# Substitutions in an antibody Fv against NADH dehydrogenase subunit E

The target was NADH dehydrogenase subunit E from Roseobacteraceae: MKRMMAAASAGLVLTLGACIAPPEGVNPEDVQEYKLAAASIGCEMATEADFQPVELQAGLTREQSTGITSYLLSKGEAERLPGGGVKLTTGACS

Starting Fv, with heavy (HC) and light (LC) chains each numbered sequentially: VH: QVQLVQSGAEVKKPGASVKVSCKAFGYFFGIGEMHWVRQAPGQGLEWVGWIFPLDGYTNYAQKFQGRVTMTRDTSISTAYMELSRLRSDDTAVYYCARNINHPTPDAIWGQGTMVTVSS VL: DIQMTQSPSSVSASVGDRVTIACRASESIDDYLNWYQQRPGKAPQLLIYAASNLASGVPSRFSGSGSGTDFTLTINSLQPEDFATYYCQQTYDTSGTFGGGTKLEIK

In silico complex, binder last:
């Protein structure tokens, strides 16, 4: 009866943690601090200069902030700006 | 100095693949779309696609769907374009270019990589 | 896809002339249009962004105008270094489509 299960097993592989895994060394509190910091500058990081205050406020390295941004993009909680940069769309930025 | 430096010229046979690299200097590689644009000898500019380096998301021109793969390595600020199943009309200069699809003055082009496909 | 049509495909002109190059979009792109100059054997260089804004270091003899579907690049008082190929490029959607180019040749 479970004919869909053969296709679902391939679909199940699509949900491996590559798309939704948080960055190594980053806990949920770090993600929340990042979101709050991004909101404090208006939710958009169009240039490197926009990342600096977010990283300082949230106590994050560039690598961590980049990883969190990639994670939020994979979850649909951020979007890419057509001209470059990113905009958060969740929490205080929704 | 913001600049993009591309890998050297390539000569390939039909049916082969080519992978061109583009290393970024002087800016935060993670944001800003990295575009690939080609130009056949004596012809105009043809957009191939772009990659968003931060998360690796790609958008390809329909003509190249299924033959092009764009990747990046953020640890070395380098973008890659791989084109497979090459044919003679893929002979062109391939450019990487940053942020060319928006109305701001920060568009930067690489020097180009000549790819020649001949039997 | 948004299609970009440039005209003319080539133009012959003399130093000191005024030249106008046209670009038409298949649908409205507001002012989301760039102009590039390409000299032989070189990468394209940004000339005009957002239809009318000069890029850094571009001489004031270059100007851009238009919005919607019809755009122009104007070169006042042509100089020898202006003989090149010019491309428009829409930046309205994510694809960044180019016009076919206009080759500006010395008469």
């Amino acid at each position: 009866m479970k004919r869909m299960m053969a296709a679902a097993s391939a679909g199940l592989v699509l949900t491996l943690g590559a798309c939704i895994a948080p960055p190594e060394g980053v806990n949920p509190e770090d993600v929340q601090e990042y979101k709050l910091a991004a909101a404090s500058i208006g939710c958009e990081m169009a240039t490197e200069a926009d990342f600096q205050p977010v990283e300082l406020q949230a106590g994050l390295t560039r690598e961590q902030s980049t990883g969190i941004t990639s994670y939020l993009l994979s979850k649909g909680e951020a979007e890419r700006l057509p001209g470059g940069g990113v905009k958060l769309t969740t929490g205080a930025c929704s | 100095q913001v600049q993009l430096v591309q890998s050297g010229a390539e000569v390939k046979k039909p049916g082969a693949s080519v992978k061109v690299s583009c290393k970024a200097f002087g800016y935060f590689f993670g944001i800003g779309e990295m575009h690939w644009v080609r130009q056949a000898p004596g012809q105009g500019l043809e957009w191939v696609g772009w990659i968003f380096p931060l998360d690796g998301y790609t958008n390809y021109a329909q003509k190249f769907q299924g033959r092009v793969t764009m990747t990046r390595d953020t640890s070395i600020s380098t973008a890659y374009m791989e084109l497979s199943r090459l044919r003679s009309d893929d002979t062109a200069v391939y450019y990487c270019a940053r942020n060319i699809n928006h109305p701001t003055p920060d568009a930067i082009w690489g020097q180009g990589t000549m790819v020649t496909v001949s039997s | 896809d948004i299609q970009m049509t440039q005209s003319p495909s080539s133009v012959s002109a003399s130093v000191g002339d005024r030249v106008t190059i046209a670009c038409r979009a298949s649908e409205s792109i507001d002012d989301y249009l760039n102009w590039y100059q390409q000299r032989p054997g070189k990468a394209p260089q940004l000339l005009i962004y957002a239809a009318s804004n000069l890029a850094s270091g571009v001489p004031s003899r270059f100007s851009g105008s238009g919005s919607g579907t019809d755009f122009t690049l104007t070169i006042n008082s042509l100089q020898p270094e202006d003989f090149a190929t010019y491309y428009c490029q829409q930046t309205y959607d994510t694809s960044g489509t180019f016009g076919g180019g206009t080759k500006l040749e010395i008469k």

All structures and binding outcomes here were predicted by computation, not measured at the bench.

## Step 1: HC Phe52Pro and Tyr57Asn

HC Phe52Pro with Tyr57Asn ranked far worse than the starting design, which remained the template. Both original rings had rested against target Arg80, and HC Phe52 also reached target Gly84 and Val86. The variant could not be placed reliably, possibly because proline and asparagine offered much less flat surface to the arginine.

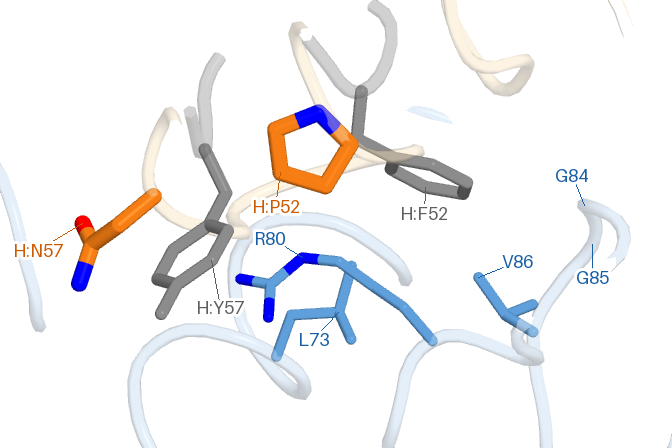
HC Phe52Pro and Tyr57Asn overlaid on the template pose near target Arg80, Gly84 and Val86, with old side chains gray, new ones orange and target residues blue. These views use one predicted model apiece and draw its polar contacts as dashes; the text counts only contacts that most of the models share.

## Step 2: HC Phe28Leu, Leu54Tyr and Asp55Lys

Together, HC Phe28Leu, Leu54Tyr and Asp55Lys were predicted to weaken binding greatly. In the template, HC Phe28 lay against target Glu48, Phe51 and Arg62, and HC Leu54 against the target's helical Thr66, Thr69 and Ser70. HC Asp55 formed a salt bridge with target Arg80. No dependable complex emerged. Lysine may have repelled the arginine, though either packing change could also have hurt.

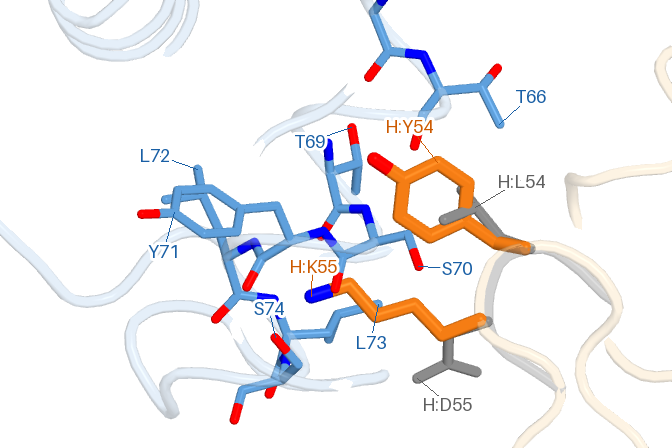
HC Leu54Tyr and Asp55Lys overlaid on the template pose beside target Thr66, Thr69, Ser70 and Leu73.

## Step 3: HC Asp55Glu and Asn99Ser

The pair HC Asp55Glu and Asn99Ser ranked far worse. Besides its salt bridge, HC Asp55 had touched target Ser70 and Leu73, while HC Asn99 only grazed target Gly83 and Gly84. Glutamate kept the charge but added a carbon, so length may have mattered. The variant's placement was uncertain, however, and the serine could have shared the blame.

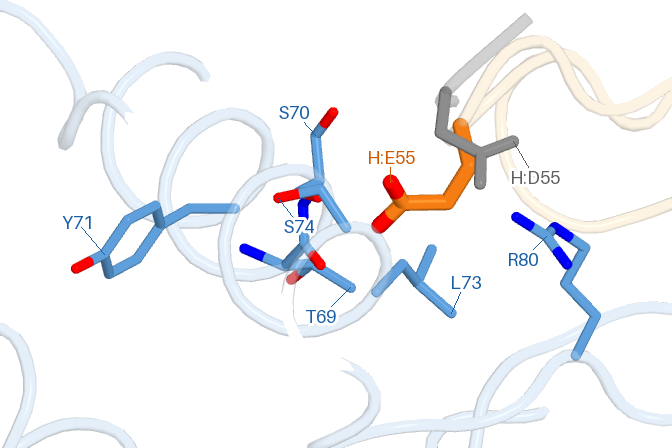
HC Asp55Glu on the template pose, with target Ser70, Leu73 and Arg80.

## Step 4: HC Gly32Asp, Tyr57Ser and His102Ala

Predicted binding weakened sharply with HC Gly32Asp, Tyr57Ser and His102Ala. HC Gly32 had brushed Gly84 in a target loop, and HC His102 had leaned on neighbouring Gly83. New contacts could not be assigned. The likely costs were the histidine's loop packing, the tyrosine's cover over target Arg80, or an added charge without a partner.

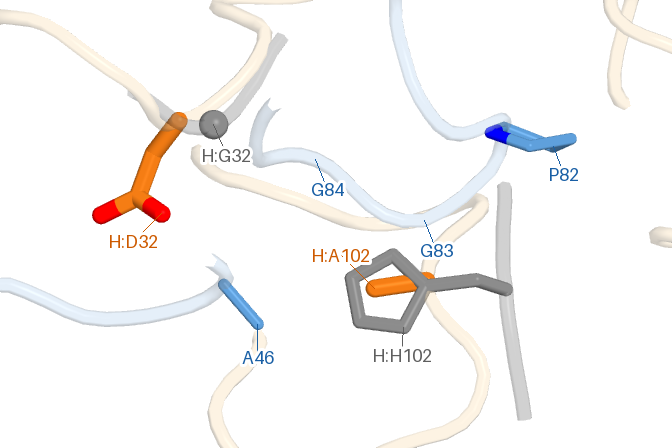
HC His102Ala and Gly32Asp on the template pose, near target Ala46, Pro82, Gly83 and Gly84.

## Step 5: HC Phe28His and Glu33Met

HC Phe28His plus Glu33Met ranked worse. The histidine still met target Glu48 and Arg62 and gained a backbone hydrogen bond to Glu48, but lost target Phe51. The methionine settled against target Gly84, which the glutamate had only skimmed, while HC Ile31 lost target Gly85. The new contacts apparently did not repay those losses, perhaps especially the aromatic pairing.

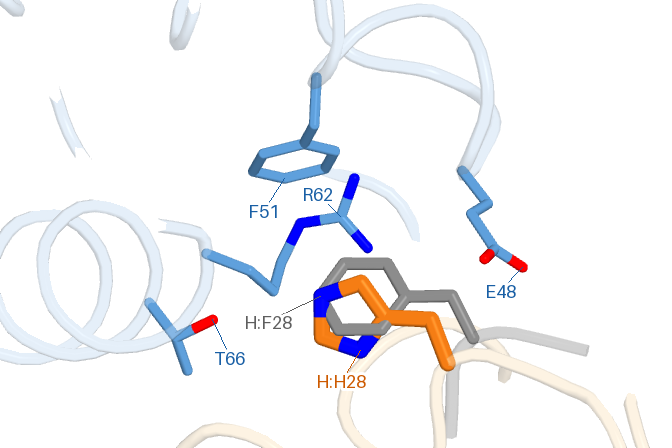
HC Phe28His among target Glu48, Phe51, Arg62 and Thr66.

## Step 6: HC Phe28Leu, Asp55Pro and Tyr57Ala

Combining HC Phe28Leu, Asp55Pro and Tyr57Ala gave a design that ranked far worse. It had no trustworthy bound arrangement. The substitutions removed the ring beside target Phe51, along with both the acid and the tyrosine beside target Arg80, and any of these could have mattered. Proline may also have strained the binder's loop.

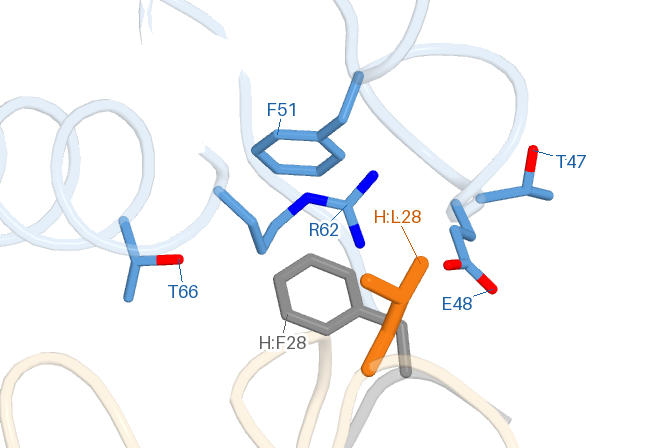
HC Phe28Leu laid onto the template pose by target Glu48, Phe51 and Arg62.

## Step 7: HC Phe52Trp and Asn101Asp

HC Phe52Trp with Asn101Asp was predicted to weaken binding. HC Phe52 had fitted against target Arg80, Gly84 and Val86, whereas HC Asn101 had no lasting contact. Tryptophan may have been too bulky, but without a reliable complex its effect could not be separated from that of the added charge.

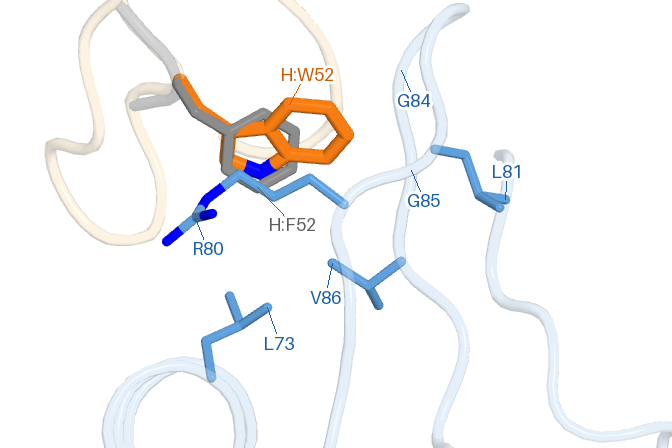
HC Phe52Trp on the template pose, next to target Arg80, Gly84 and Val86.

## Step 8: HC Phe28Tyr and Tyr57Gln

With HC Phe28Tyr and Tyr57Gln, the design ranked worse. The first substitution added a hydroxyl to the ring that had met target Phe51, and the second replaced the ring on target Arg80 with a flexible amide. The latter seemed the likelier cost, although the new contacts were unresolved.

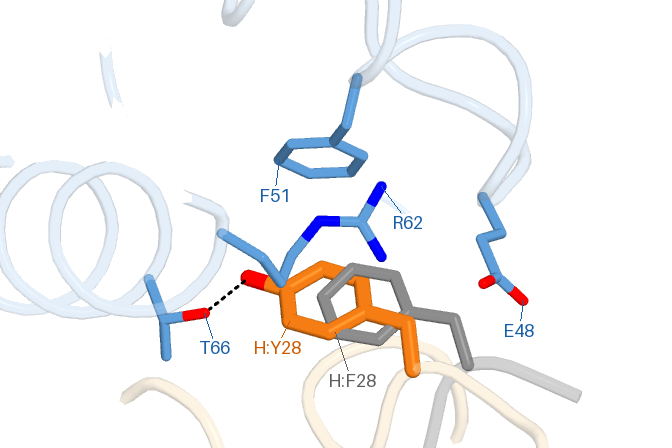
HC Phe28Tyr with target Glu48, Phe51, Arg62 and Thr66.

## Step 9: HC Glu33Pro and Tyr57Ala

HC Glu33Pro and Tyr57Ala ranked far worse, leaving the starting design as the template. HC Glu33 had made only glancing contact with target Leu81, Pro82 and Gly84, and the variant's position stayed uncertain. Alanine presumably could not cover target Arg80 as tyrosine had, and proline may have distorted the binder's backbone.

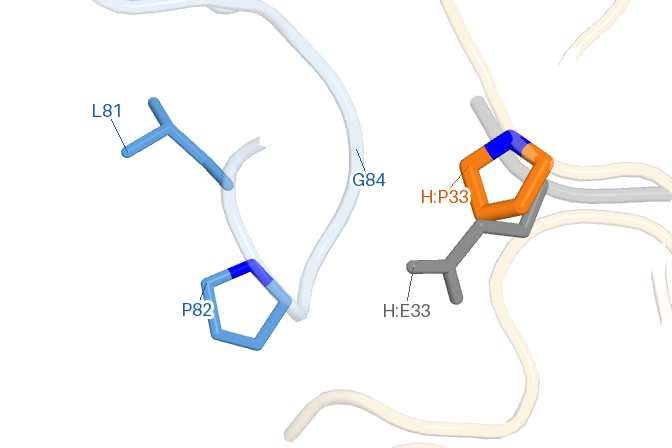
HC Glu33Pro overlaid on the template pose near target Leu81, Pro82 and Gly84.

## Step 10: HC Phe28Tyr and LC Thr94Asp

HC Phe28Tyr with LC Thr94Asp ranked better and became the template. The tyrosine preserved the packing against target Glu48, Phe51 and Arg62, adding a hydrogen bond to target Thr66 and a backbone hydrogen bond to Glu48. HC Leu54 exchanged its packing on target Ser70 for a backbone hydrogen bond and reached target Leu73, while HC Asp55 lost its Ser70 contact.

LC position 94 had no persistent contact before or after. The new hydrogen bonds offered a plausible explanation, but neither substitution was tested alone. Since step 8 had included the same tyrosine, this result added to the suspicion of HC Tyr57Gln.

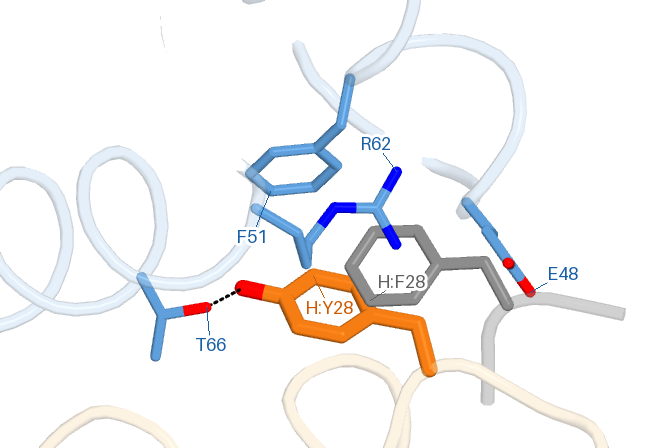
HC Phe28Tyr beside target Glu48, Phe51, Arg62 and Thr66.

## Step 11: HC Tyr28Asp and LC Asp94Glu

Against the new template, HC Tyr28Asp and LC Asp94Glu were predicted to weaken binding greatly. The tyrosine had engaged target Glu48, Phe51, Arg62 and Thr66, while LC Asp94 had no steady partner. No convincing complex was found. Aspartate probably filled the aromatic site poorly and may have been repelled by target Glu48.

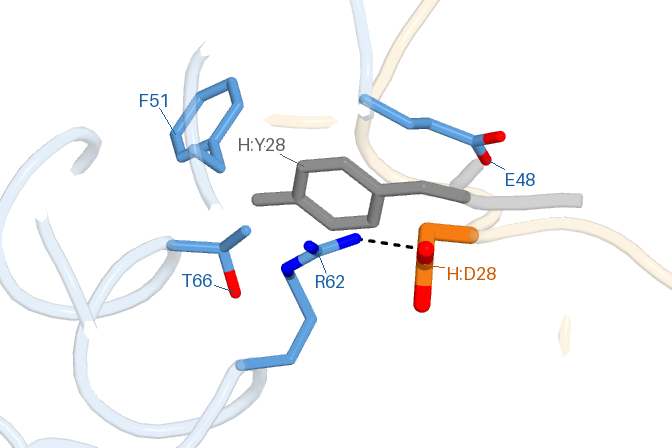
HC Tyr28Asp amid target Glu48, Phe51, Arg62 and Thr66.

## Step 12: HC Tyr28Trp, Phe52Trp and Tyr57Trp

The variant carrying HC Tyr28Trp, Phe52Trp and Tyr57Trp ranked far worse. The old rings had covered the patches around target Phe51 and Arg80, and their replacements could not be positioned with confidence. Aromatic character alone seemed insufficient, perhaps because the larger indoles crowded the interface.

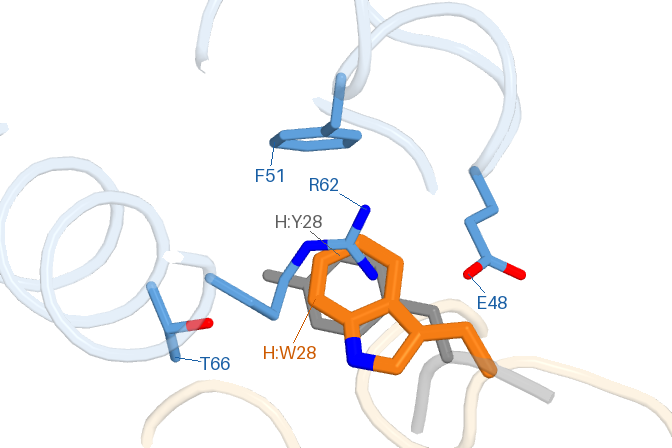
HC Tyr28Trp with target Glu48, Phe51, Arg62 and Thr66.

## Step 13: HC Gly30Tyr and LC Thr91Tyr

Introducing HC Gly30Tyr and LC Thr91Tyr weakened predicted binding severely. Neither original residue had held a steady contact. HC Tyr30 now touched target Thr66, but LC Tyr91 found no partner. HC Ile31 gained a backbone-to-backbone hydrogen bond with target Gly85, and HC Leu54 regained packing on target Ser70.

In exchange, the backbone hydrogen bonds from HC Tyr28 to target Glu48 and from HC Gly32 to target Gly84 disappeared, as did HC Phe52's contact with Gly84. Replacing a flexible glycine may have reshaped the loop unfavorably.

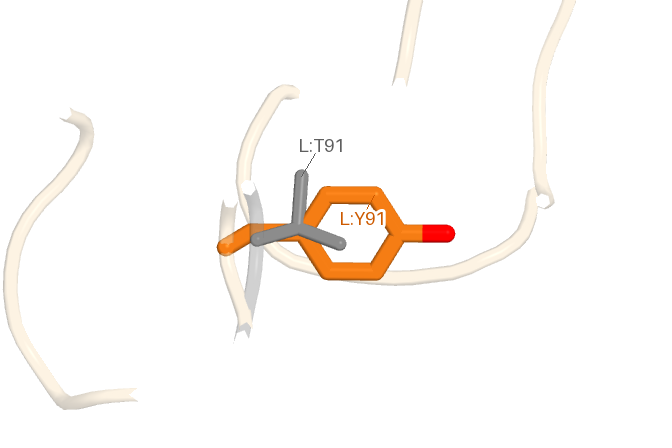
LC Thr91Tyr with the old binder laid onto the new pose and no target residue close enough to draw.

## Step 14: HC Tyr28Phe, Gly32Tyr and His102Pro

HC Tyr28Phe, Gly32Tyr and His102Pro were predicted to strengthen binding, and this design, still carrying LC Asp94, became the template. The binder shifted on the target. HC Phe28 gave up the tyrosine's hydrogen bonds but kept its packing. HC Tyr32 lay against target Gly84, replacing the glycine's backbone hydrogen bond. HC Pro102 stayed against target Pro82 and Gly83 without the histidine's bond to the Pro82 backbone.

Elsewhere, HC Ile31 gained a backbone-to-backbone hydrogen bond with target Gly85, and HC Phe52 lost target Gly84. HC Leu54 returned to packing on target Ser70, losing its hydrogen bond there and its contact with target Leu73. A better fit around the target's glycine-rich loop may have outweighed the lost bonds, but no single substitution could be credited.

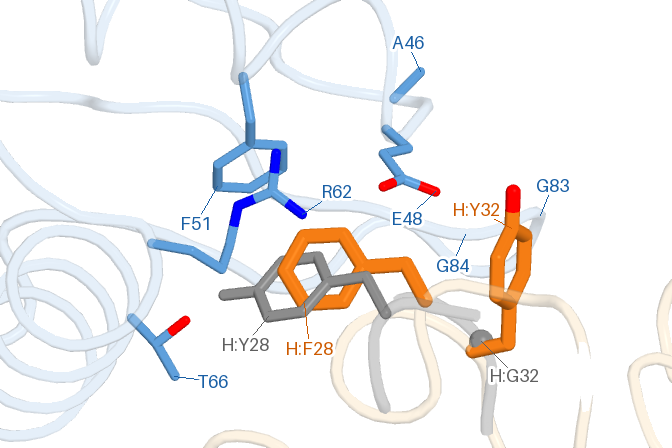
HC Tyr28Phe and Gly32Tyr with target Glu48, Phe51, Arg62, Gly83 and Gly84.

## Step 15: HC Tyr32Ser and LC Gly96Leu

HC Tyr32Ser with LC Gly96Leu ranked worse than that template. Serine did not maintain the contact with target Gly84, and HC Pro102 lost target Pro82. LC position 96 had no stable contact in either form. This suggested that the tyrosine had helped seat the target loop, although an indirect effect of the leucine remained possible.

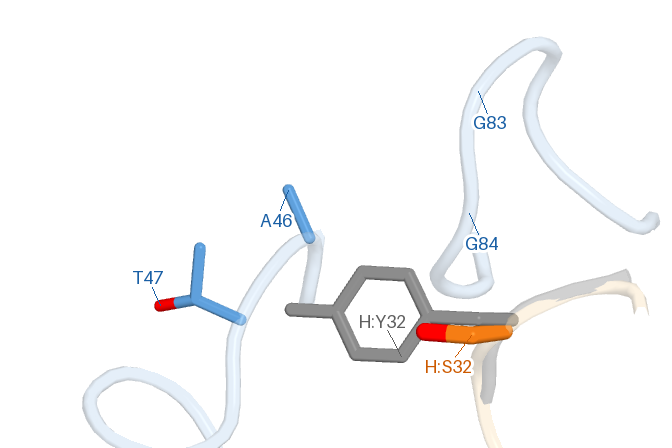
HC Tyr32Ser near target Ala46, Thr47, Gly83 and Gly84.

## Step 16: HC Asp55Tyr, HC Tyr57Thr and LC Tyr92Leu

Predicted binding was much weaker after HC Asp55Tyr, HC Tyr57Thr and LC Tyr92Leu. The HC substitutions removed the acid and ring that had engaged target Arg80, a likely cost. LC Tyr92 had shared a backbone-to-backbone hydrogen bond with target Arg3. Leucine could in principle have kept it, but the modelled complex was too uncertain to tell.

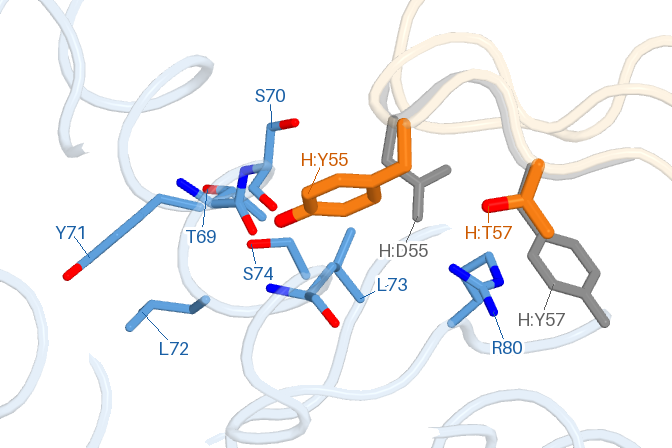
HC Asp55Tyr and Tyr57Thr on the template pose by target Ser70, Leu73 and Arg80.

## Step 17: HC Phe52Asp and LC Asp93Tyr

HC Phe52Asp paired with LC Asp93Tyr ranked far worse. HC Phe52 had sat against target Arg80 and Val86, while LC Asp93 had lightly touched target Arg3. No reliable placement resulted. Even near an arginine, aspartate was probably a poor replacement for a ring that also met a nonpolar valine.

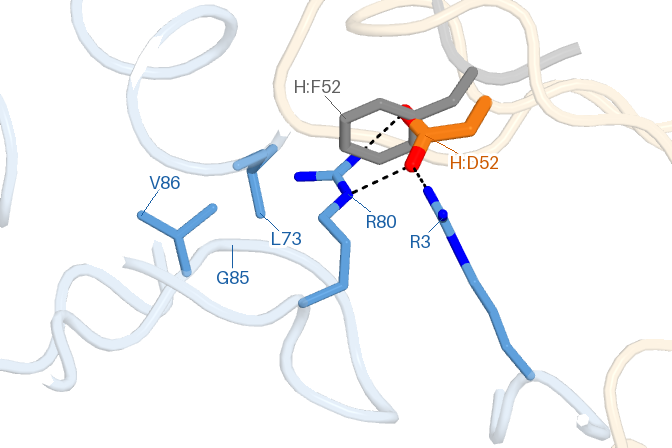
HC Phe52Asp with target Arg3, Leu73, Arg80, Gly85 and Val86.

## What the predictions favored

The best design came from step 14 and ranked far better than the start, differing from it by HC Gly32Tyr, HC His102Pro and LC Thr94Asp.

Its sequence was: VH: QVQLVQSGAEVKKPGASVKVSCKAFGYFFGIYEMHWVRQAPGQGLEWVGWIFPLDGYTNYAQKFQGRVTMTRDTSISTAYMELSRLRSDDTAVYYCARNINPPTPDAIWGQGTMVTVSS VL: DIQMTQSPSSVSASVGDRVTIACRASESIDDYLNWYQQRPGKAPQLLIYAASNLASGVPSRFSGSGSGTDFTLTINSLQPEDFATYYCQQTYDDSGTFGGGTKLEIK

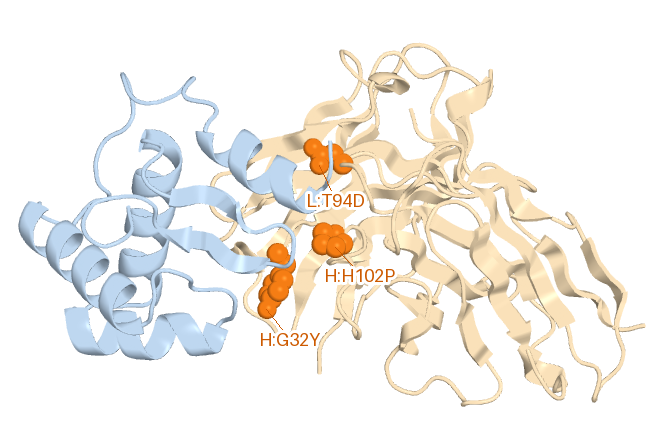
The whole final complex, with the target pale blue, the binder pale orange and side chains that differ from the start as orange spheres.

In this confidently modelled interface, the target's helices met mostly nonpolar side chains. The predictions favored phenylalanine or tyrosine at HC 28 against target Phe51. HC Ile31, never varied, shared that patch, and HC Leu54 lay along target Thr66, Thr69 and Ser70.

Around target Arg80, they favored a short acid flanked by rings: HC Asp55, Phe52 and Tyr57. On the target loop from Pro82 to Gly84, they favored packing by HC Tyr32 and Pro102, introduced together. Target Arg3 ended up with polar partners, forming salt bridges with HC Glu33 and LC Asp94 and hydrogen bonds with HC Asn101 and the LC Tyr92 backbone.

Every step combined substitutions, so preferences at single positions remained inferences. Within that limit, the predictions favored keeping HC Asp55, even over glutamate, and leaving HC Gly30 small. They argued against removing the rings at HC 28, 52 and 57, and also against enlarging them to tryptophan.